# Substitutions in a nanobody against a Bosea DUF1488 protein

The target, a DUF1488 domain-containing protein from Bosea: MRLAMAFVFDAHTAPDLANWRQGVRFCMVDGTRRATCLIGTSTLRELGPDELESDKQCLAQFYLHCGVIASAAARLLGAGVSEGNSIVQVMLANLL

The starting nanobody: QVQLQESGGGLVQAGGSLRLSCTYSGQTYSNYLAGWFRQAPGKERETVATIFGSGGSTQYADAVKGRFTISRDNAKDTVYLEMNSLKPEDTAVYYCASKSLSYSDGGKWNWGQGTQVTVSS

Folding the sequences together gives this model.
């Protein structure tokens, strides 16, 4: 039996730019499971009119759009995209 | 080509409210991002709020959360910014802007001319 278990953004695990050229990594949780997600810098740049030239600007852009990014990540995870330990990438098409 | 026309700015006392409107022409559809941005004298332009097309997903800058509401009326091709509990620090020129998010790379940002909001203490 599967309850309506949806992944949500894990506000207790800080997003980071460990791979700046790749984007912002963040965590999603559904009670007992954790999933690592990534949104690329190029995708973040599309969400506003400004260039993202520093780590601080990239993180600020992520936090500004966190709701829509998390919603897209939750949909991807609900479709079974993150079976195993792979990083789930949120692409521009997923935000539509 | 999308054309945008802003209205609703003005002078208001602290604690007051204003409603900004942004009417679009040439935009046919839900795969776009619209938003309100503001720039005070001597400061960089900043995002105030954004809304995705007809889907209605909204995002807000921390400084305005709980006070401002972005919304869309698809029948009127209009995006609104309802601003409540206004503070002198909200004083700025407010710009409406939009871009298509269709497919892989989206379009360019299209900007309105701006409307002044002045909040006096």
């Amino acid at each position: 039996m599967r309850l309506a278990m949806a992944f949500v953004f894990d506000a207790h695990t800080a997003p980071d730019l460990a791979n700046w050229r790749q984007g912002v990594r963040f965590c999603m949780v559904d009670g007992t499971r954790r999933a690592t997600c990534l949104i690329g810098t190029s995708t973040l740049r599309e969400l506003g009119p400004d260039e993202l030239e520093s780590d601080k600007q990239c993180l600020a852009q992520f936090y500004l759009h966190c709701g829509v990014i998390a919603s897209a990540a939750a949909r991807l995870l609900g479709a079974g995209v993150s079976e195993g330990n792979s990083i789930v990438q949120v692409m521009l098409a997923n935000l539509l | 080509q999308v054309q945008l026309q802003e209205s609703g700015g003005g002078l208001v006392q602290a604690g007051g409210s204003l409603r900004l409107s942004c009417t679009y022409s040439g935009q046919t559809y839900s795969n776009y991002l619209a938003g309100w941005f503001r720039q005070a004298p001597g400061k960089e332009r900043e995002t105030v709020a954004t809304i995705f097309g007809s889907g209605g997903s909204t995002q807000y800058a921390d400084a305005v959360k709980g006070r401002f509401t972005i919304s869309r009326d698809n029948a009127k091709d209009t995006v609104y910014l309802e601003m409540n509990s206004l503070k002198p620090e909200d004083t700025a020129v407010y710009y409406c802007a939009s871009k298509s998010l269709s497919y892989s790379d989206g379009g360019k940002w299209n900007w309105g001319q701006g409307t002044q909001v002045t909040v006096s203490s």

The site on the target combines helical residues (Glu46, Leu47, Leu64 to Val68, Leu92, Ala93 and Leu95) with loop residues (Gly48 to Asp50, and Leu96). Numbering is sequential along each chain and follows no antibody scheme.

All structures and binding changes here come from computer prediction, and none is measured. Each variant alters the nanobody and is compared with the working design, the best so far.

## Lys99→Ser

Q: Lys99 in CDR3 forms a salt bridge with the target's Glu46 and hydrogen-bonds to its backbone. Does Lys99→Ser make the nanobody a weaker binder?

A: Yes, it is predicted to be much weaker, and no reliable pose emerges. Serine probably lacks both the reach and the charge to hold the glutamate.

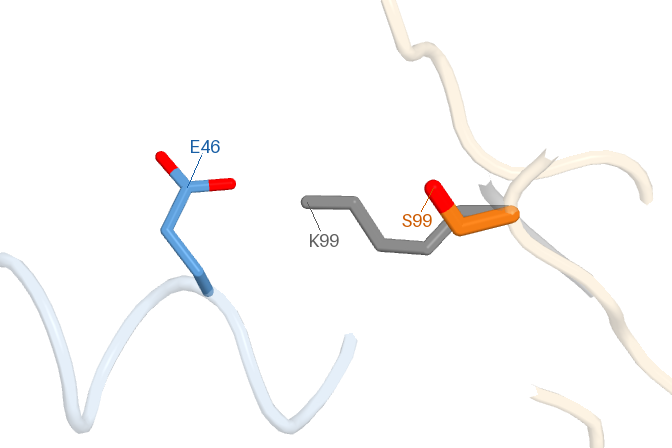
Lys99→Ser overlaid on the earlier pose near Glu46, with the old side chain gray, the new one orange and target residues blue. Here and below, any dashes link polar atoms that lie close in one sampled model; the discussion ignores those that don't recur across predictions.

## Trp109→Phe

Q: Trp109 in CDR3 lies against the target's Gly48 and Pro49 and hydrogen-bonds to the Gly48 backbone. Would Trp109→Phe be a gain or a loss?

A: A large predicted loss, with the binder's placement uncertain. Phenylalanine is aromatic but smaller and has no ring NH, so either size or hydrogen bonding could be responsible.

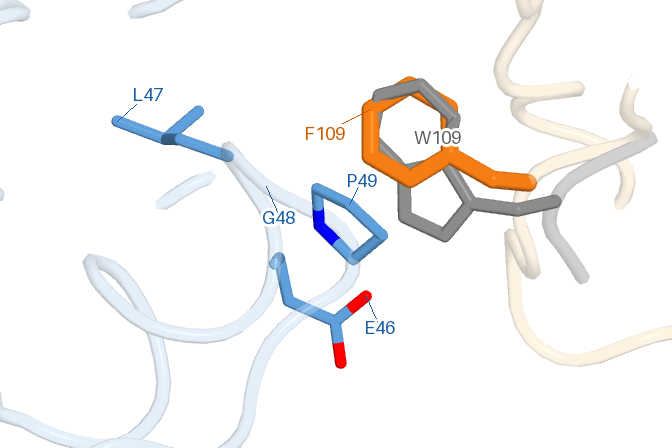
Trp109→Phe overlaid on the earlier pose, with the target's Glu46 to Pro49.

## Leu33→Thr

Q: Leu33 in CDR1 rests on the target's Leu47. Is the Leu33→Thr variant predicted to strengthen or weaken binding?

A: Predicted to weaken it. The pose is too uncertain to read, but short, polar threonine seems a poor partner for a leucine.

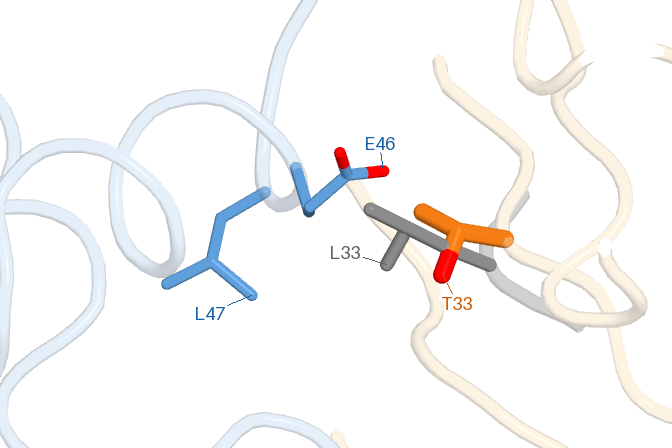
Leu33→Thr beside the target's Glu46 and Leu47.

## Phe52→Leu

Q: Phe52 in CDR2 packs against the target's Val68 and Leu95. Does Phe52→Leu weaken binding?

A: No, predicted binding is about the same. Leucine keeps Val68 but loses Leu95, and the binder's Gln59 slips off Val68. A smaller hydrophobic group apparently suffices, though with no gain, Phe52 stays.

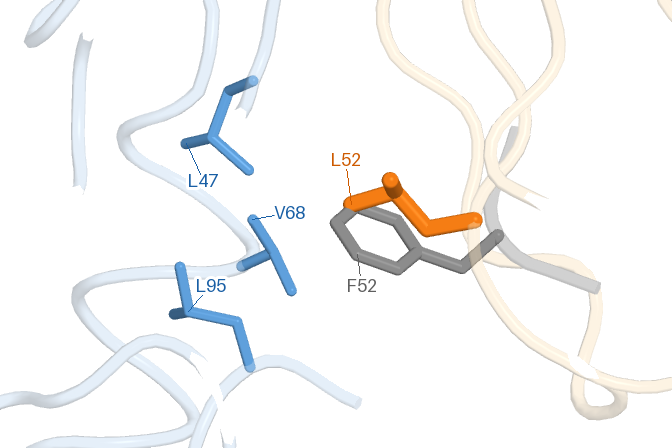
Phe52→Leu with the target's Leu47, Val68 and Leu95.

## Ser102→Leu

Q: Ser102 in CDR3 only grazes the target's Leu96. Would Ser102→Leu be a gain or a loss?

A: Neither, in the model. Leucine also just brushes Leu96, so its extra hydrophobic surface probably goes unused.

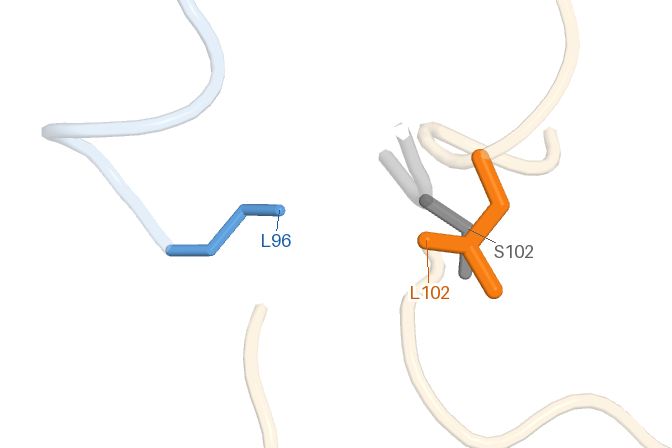
Ser102→Leu near the target's Leu96.

## Leu33→Val

Q: Back at the CDR1 contact with the target's Leu47, is Leu33→Val predicted to strengthen or weaken binding?

A: Predicted to weaken it. Valine hardly reaches Glu46 and Leu47, while the binder's Gln59 trades Val68 for Leu64. Since nonpolar valine loses ground as threonine does, the likely problem is their shared short, branched shape.

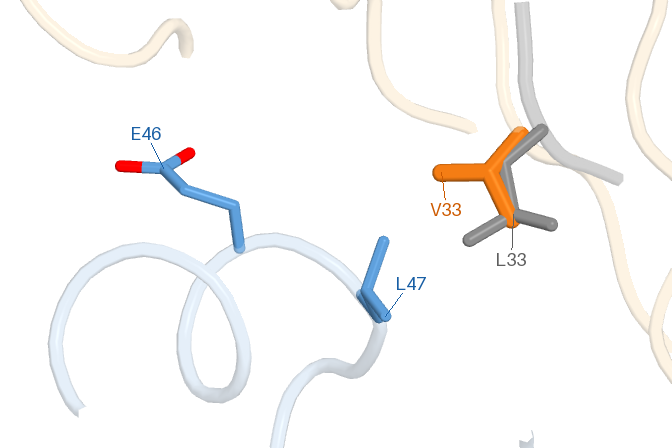
Leu33→Val beside the target's Glu46 and Leu47.

## Gln59→Leu

Q: Gln59 in CDR2 contacts the target's His65, Gly67 and Val68, and hydrogen-bonds to the Gly67 backbone. Does Gln59→Leu make a weaker binder?

A: Yes, weaker in the prediction, and without a dependable pose. Leucine has no amide, which may suit this patch of exposed backbone poorly. The starting nanobody remains the working design.

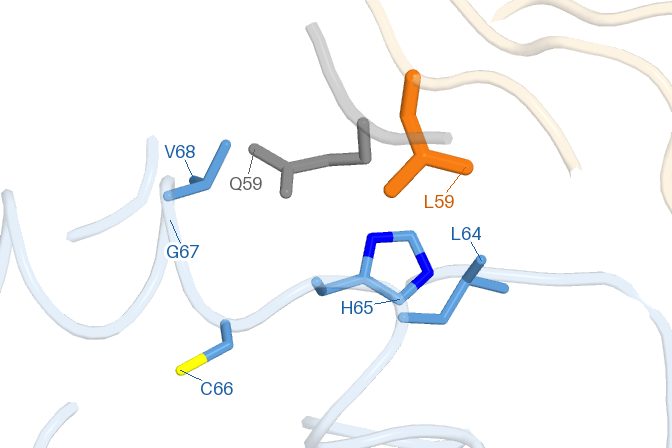
Gln59→Leu alongside the target's Leu64 to Val68.

## Asp105→Gly

Q: Asp105 in CDR3 makes marginal contact with the target's Glu46. Would Asp105→Gly be a gain or a loss?

A: A predicted gain, and it enters the working design. Glycine itself only skims Glu46 and Leu92, but the binder's Gly106 backbone now hydrogen-bonds to Glu46 and its Tyr103 packs on Leu96, while Gln59 leaves Val68. Removing a negative charge near the glutamate may relieve repulsion, and glycine's flexibility may let the loop settle closer.

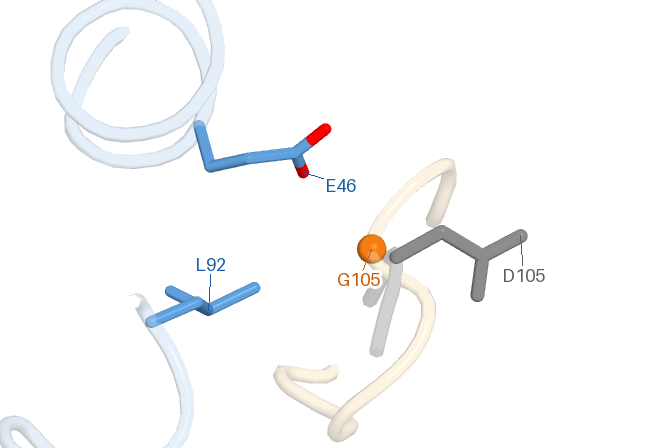
Asp105→Gly with the target's Glu46 and Leu92.

## Gly55→Asn

Q: Gly55 in CDR2 has no consistent contact with the target. Is the Gly55→Asn variant predicted to strengthen or weaken binding?

A: Predicted to strengthen it, so Asn55 joins Gly105 in the working design. The asparagine lightly touches the target's Leu95 and Leu96. It may extend the interface toward the end of the target chain, but such faint contacts do not fully explain the gain.

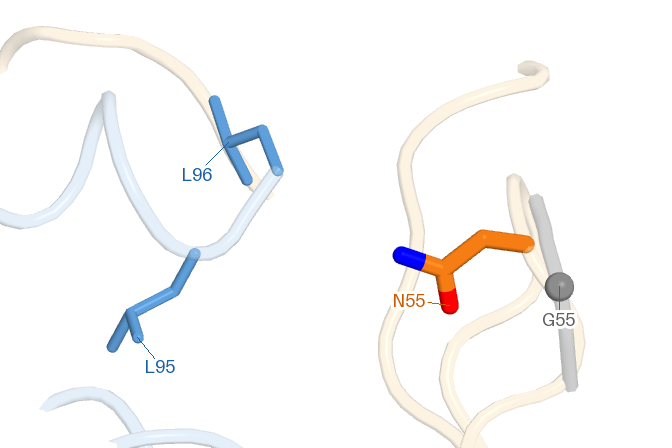
Gly55→Asn near the target's Leu95 and Leu96.

## Leu33→Val with Asn55 and Gly105

Q: Leu33 still sits on the target's Leu47. Does Leu33→Val weaken this working design?

A: Yes, modelled binding is weaker again. Valine scarcely meets Glu46 and Leu47. The binder's Trp109 picks up Leu47 and its Gln59 picks up Leu64, but these apparently cannot replace leucine's reach.

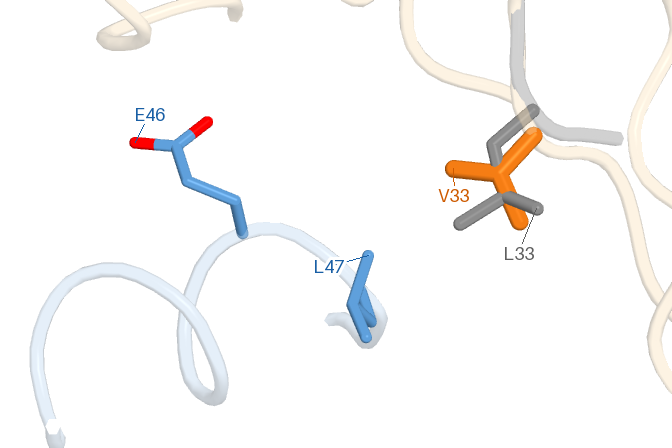
Leu33→Val with the target's Glu46 and Leu47.

## Ser102→Leu with Asn55 and Gly105

Q: Ser102 now brushes the target's Leu92 and Leu96. Would Ser102→Leu be a gain or a loss here?

A: Neither, by prediction, so serine stays. Leucine only grazes Leu92, and the binder's Gln59 adds contact with Leu64. Position 102 seems too peripheral for extra bulk to help.

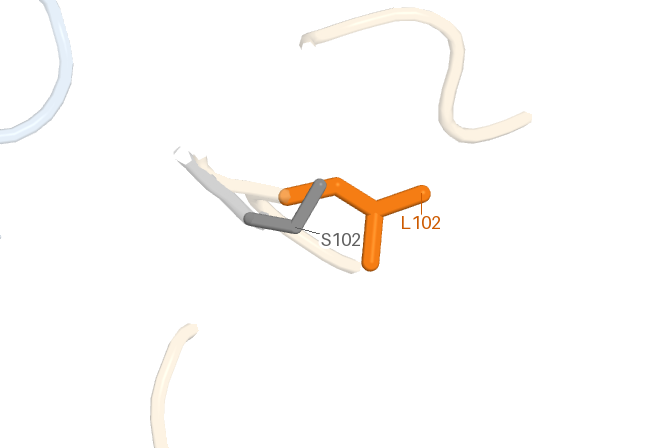
Close-up of Ser102→Leu, with no target residue near enough to draw.

## Trp109→Ala

Q: Trp109 still covers the target's Gly48 and Pro49 and bonds to the Gly48 backbone. Is Trp109→Ala predicted to strengthen or weaken binding?

A: Predicted to weaken it greatly. Alanine keeps only Pro49. The binder's Leu33 gains contact with Gly48, Lys99 switches its backbone hydrogen bond from Glu46 to Gly48, and Phe52 loses Val68. The neighbors seem to rearrange around the missing ring without making up for it.

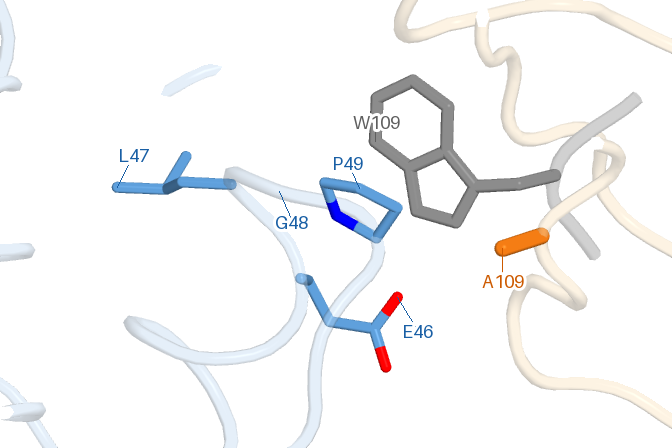
Trp109→Ala with the target's Glu46 to Pro49.

## Trp109→His

Q: Histidine, like tryptophan, has a ring NH that could bond to the target's Gly48 backbone. Does Trp109→His make a weaker binder?

A: Yes, far weaker as computed, with no trustworthy pose. A donor alone seems insufficient, perhaps because the small, polar ring cannot also cover Gly48 and Pro49.

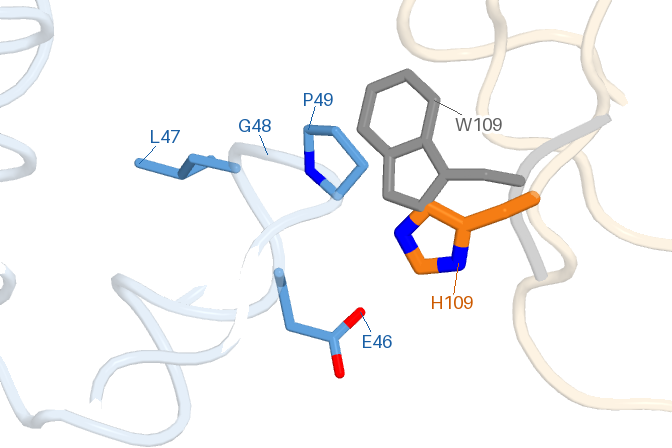
Trp109→His overlaid on the earlier pose, with the target's Glu46 to Pro49.

## Tyr103→Ser

Q: Tyr103 in CDR3 packs against the target's Ala93 and Leu96. Would Tyr103→Ser be a gain or a loss?

A: A predicted gain, carried into the working design. Serine keeps Ala93 and gives up Leu96, which the binder's Phe52 now contacts. Asn55 also hydrogen-bonds to the Leu95 backbone, and Leu101 packs on Glu46. Removing the bulky ring may give CDR2 room to approach the end of the target chain.

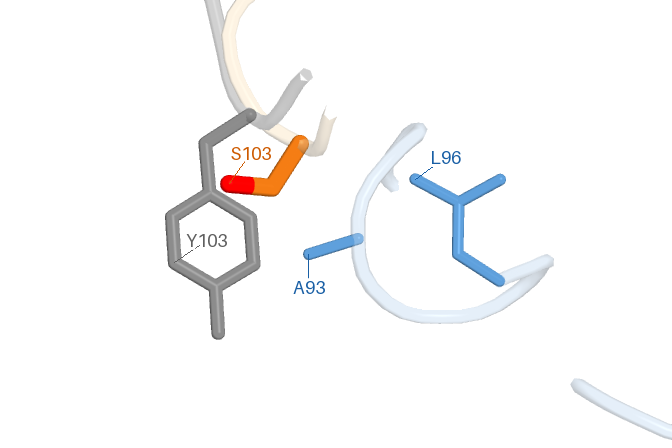
Tyr103→Ser with the target's Ala93 and Leu96.

## Ser104→Lys

Q: Ser104 in CDR3 just touches the target's Leu92. Is the Ser104→Lys variant predicted to strengthen or weaken binding?

A: Neither; predicted binding stays about the same, and Ser104 is retained. Lysine finds no stable partner. The binder's Gln59 gains Leu64, while the contacts that arrived with Ser103 disappear. Since this costs so little, those contacts may not be the whole reason Ser103 helps.

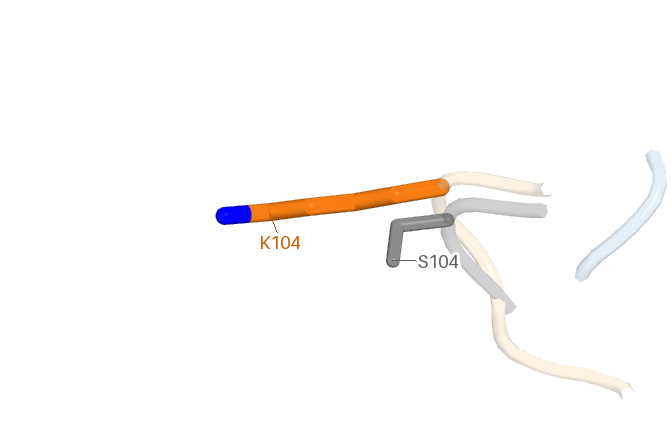
Close-up of Ser104→Lys, with no target residue near enough to draw.

## Trp109→Thr

Q: Trp109 continues to pack on the target's Gly48 and Pro49 and bond to the backbone there. Does Trp109→Thr weaken binding?

A: Yes, predicted binding falls sharply, and the model cannot place the binder with confidence. Threonine offers a hydroxyl but is probably much too short to span this loop.

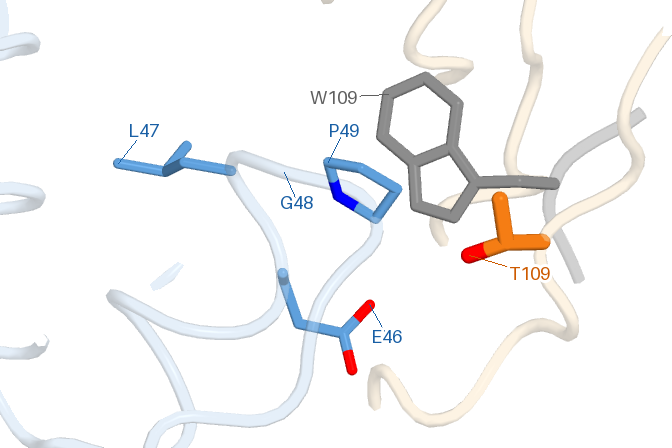
Trp109→Thr with the target's Glu46 to Pro49.

## Trp109→Phe with Asn55, Ser103 and Gly105

Q: With Trp109 making those same contacts in the current working design, would Trp109→Phe be a gain or a loss?

A: A predicted loss, though milder than in the starting nanobody. Phenylalanine packs on Gly48 and Pro49 but makes no hydrogen bond. The binder's Phe52 also loses Leu96, and Leu101 loses Glu46. A large aromatic ring appears to do part of tryptophan's job.

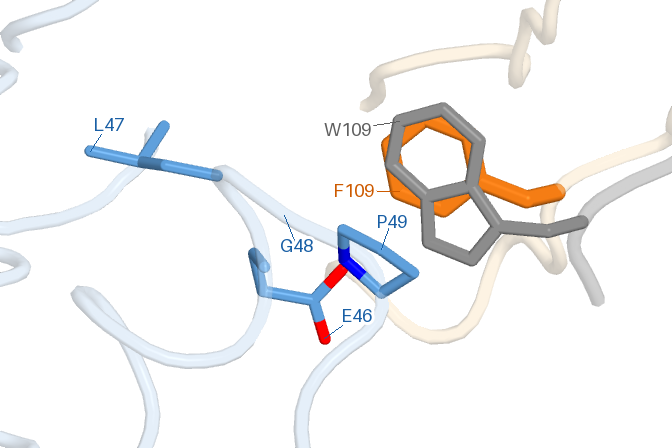
Trp109→Phe with the target's Glu46 to Pro49.

## Trp109→Tyr

Q: Tyrosine brings both a ring and a hydrogen-bond donor to Trp109's place on the target's Gly48 and Pro49. Is Trp109→Tyr predicted to strengthen or weaken binding?

A: Predicted to weaken it. Tyrosine preserves the packing, and contacts elsewhere hold, but the Gly48 hydrogen bond is gone. Its hydroxyl probably cannot sit where tryptophan's NH does.

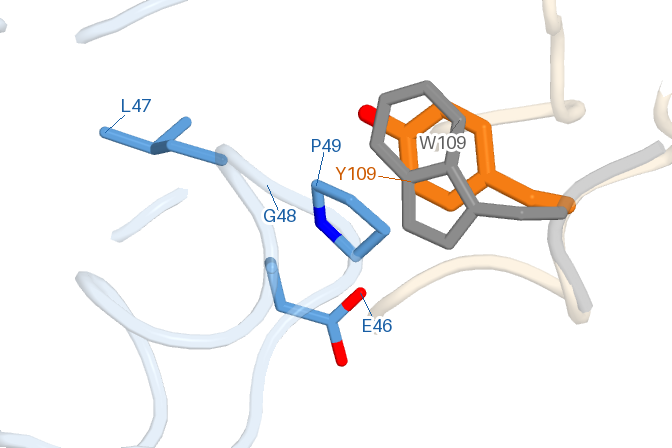
Trp109→Tyr with the target's Glu46 to Pro49.

## Gly55→Asn + Tyr103→Ser + Asp105→Gly

These substitutions make up the best design overall. It is predicted to bind much better than the starting nanobody, with moderate confidence in the modelled interface.

Its sequence: QVQLQESGGGLVQAGGSLRLSCTYSGQTYSNYLAGWFRQAPGKERETVATIFGSNGSTQYADAVKGRFTISRDNAKDTVYLEMNSLKPEDTAVYYCASKSLSSSGGGKWNWGQGTQVTVSS

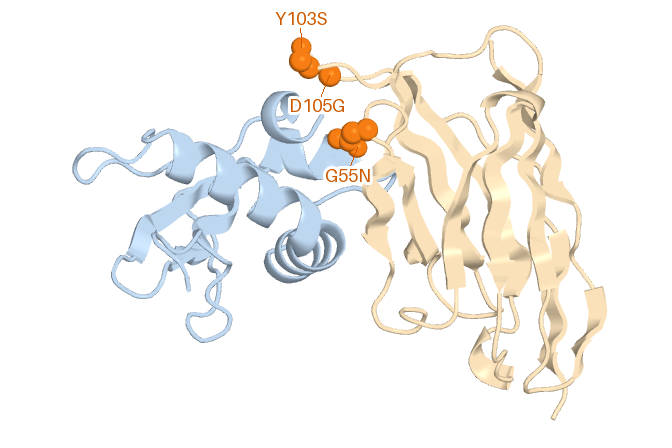
The final complex, with the target pale blue, the binder pale orange and the side chains that differ from the start as orange spheres.

## What this target wants from a binder

The predictions favor a firm hold on the target's Glu46 to Pro49. Binder position 109 does best as tryptophan, which combines broad packing with a hydrogen bond to the Gly48 backbone. Position 99 favors long, positive lysine against Glu46, and position 33 a hydrophobic side chain long enough to reach Leu47. In the framework, Phe37 and Trp111 pack on Pro49, Arg45 pairs with Asp50 and Thr47 meets Leu64, although their importance is untested.

Across the rest of the site, the predictions prefer glutamine to leucine at binder position 59, beside the target's His65 and Val68, and accept phenylalanine or leucine at 52. They favor asparagine at 55 near the Leu95 backbone, and small, uncharged residues at 103 and 105, while the binder's Leu101 lies against Glu46, Leu92 and Leu96.

They argue against shrinking positions 33, 99 or 109, or keeping aspartate at 105 near the target's Glu46. Leucine at 102 and lysine at 104 bring no predicted benefit.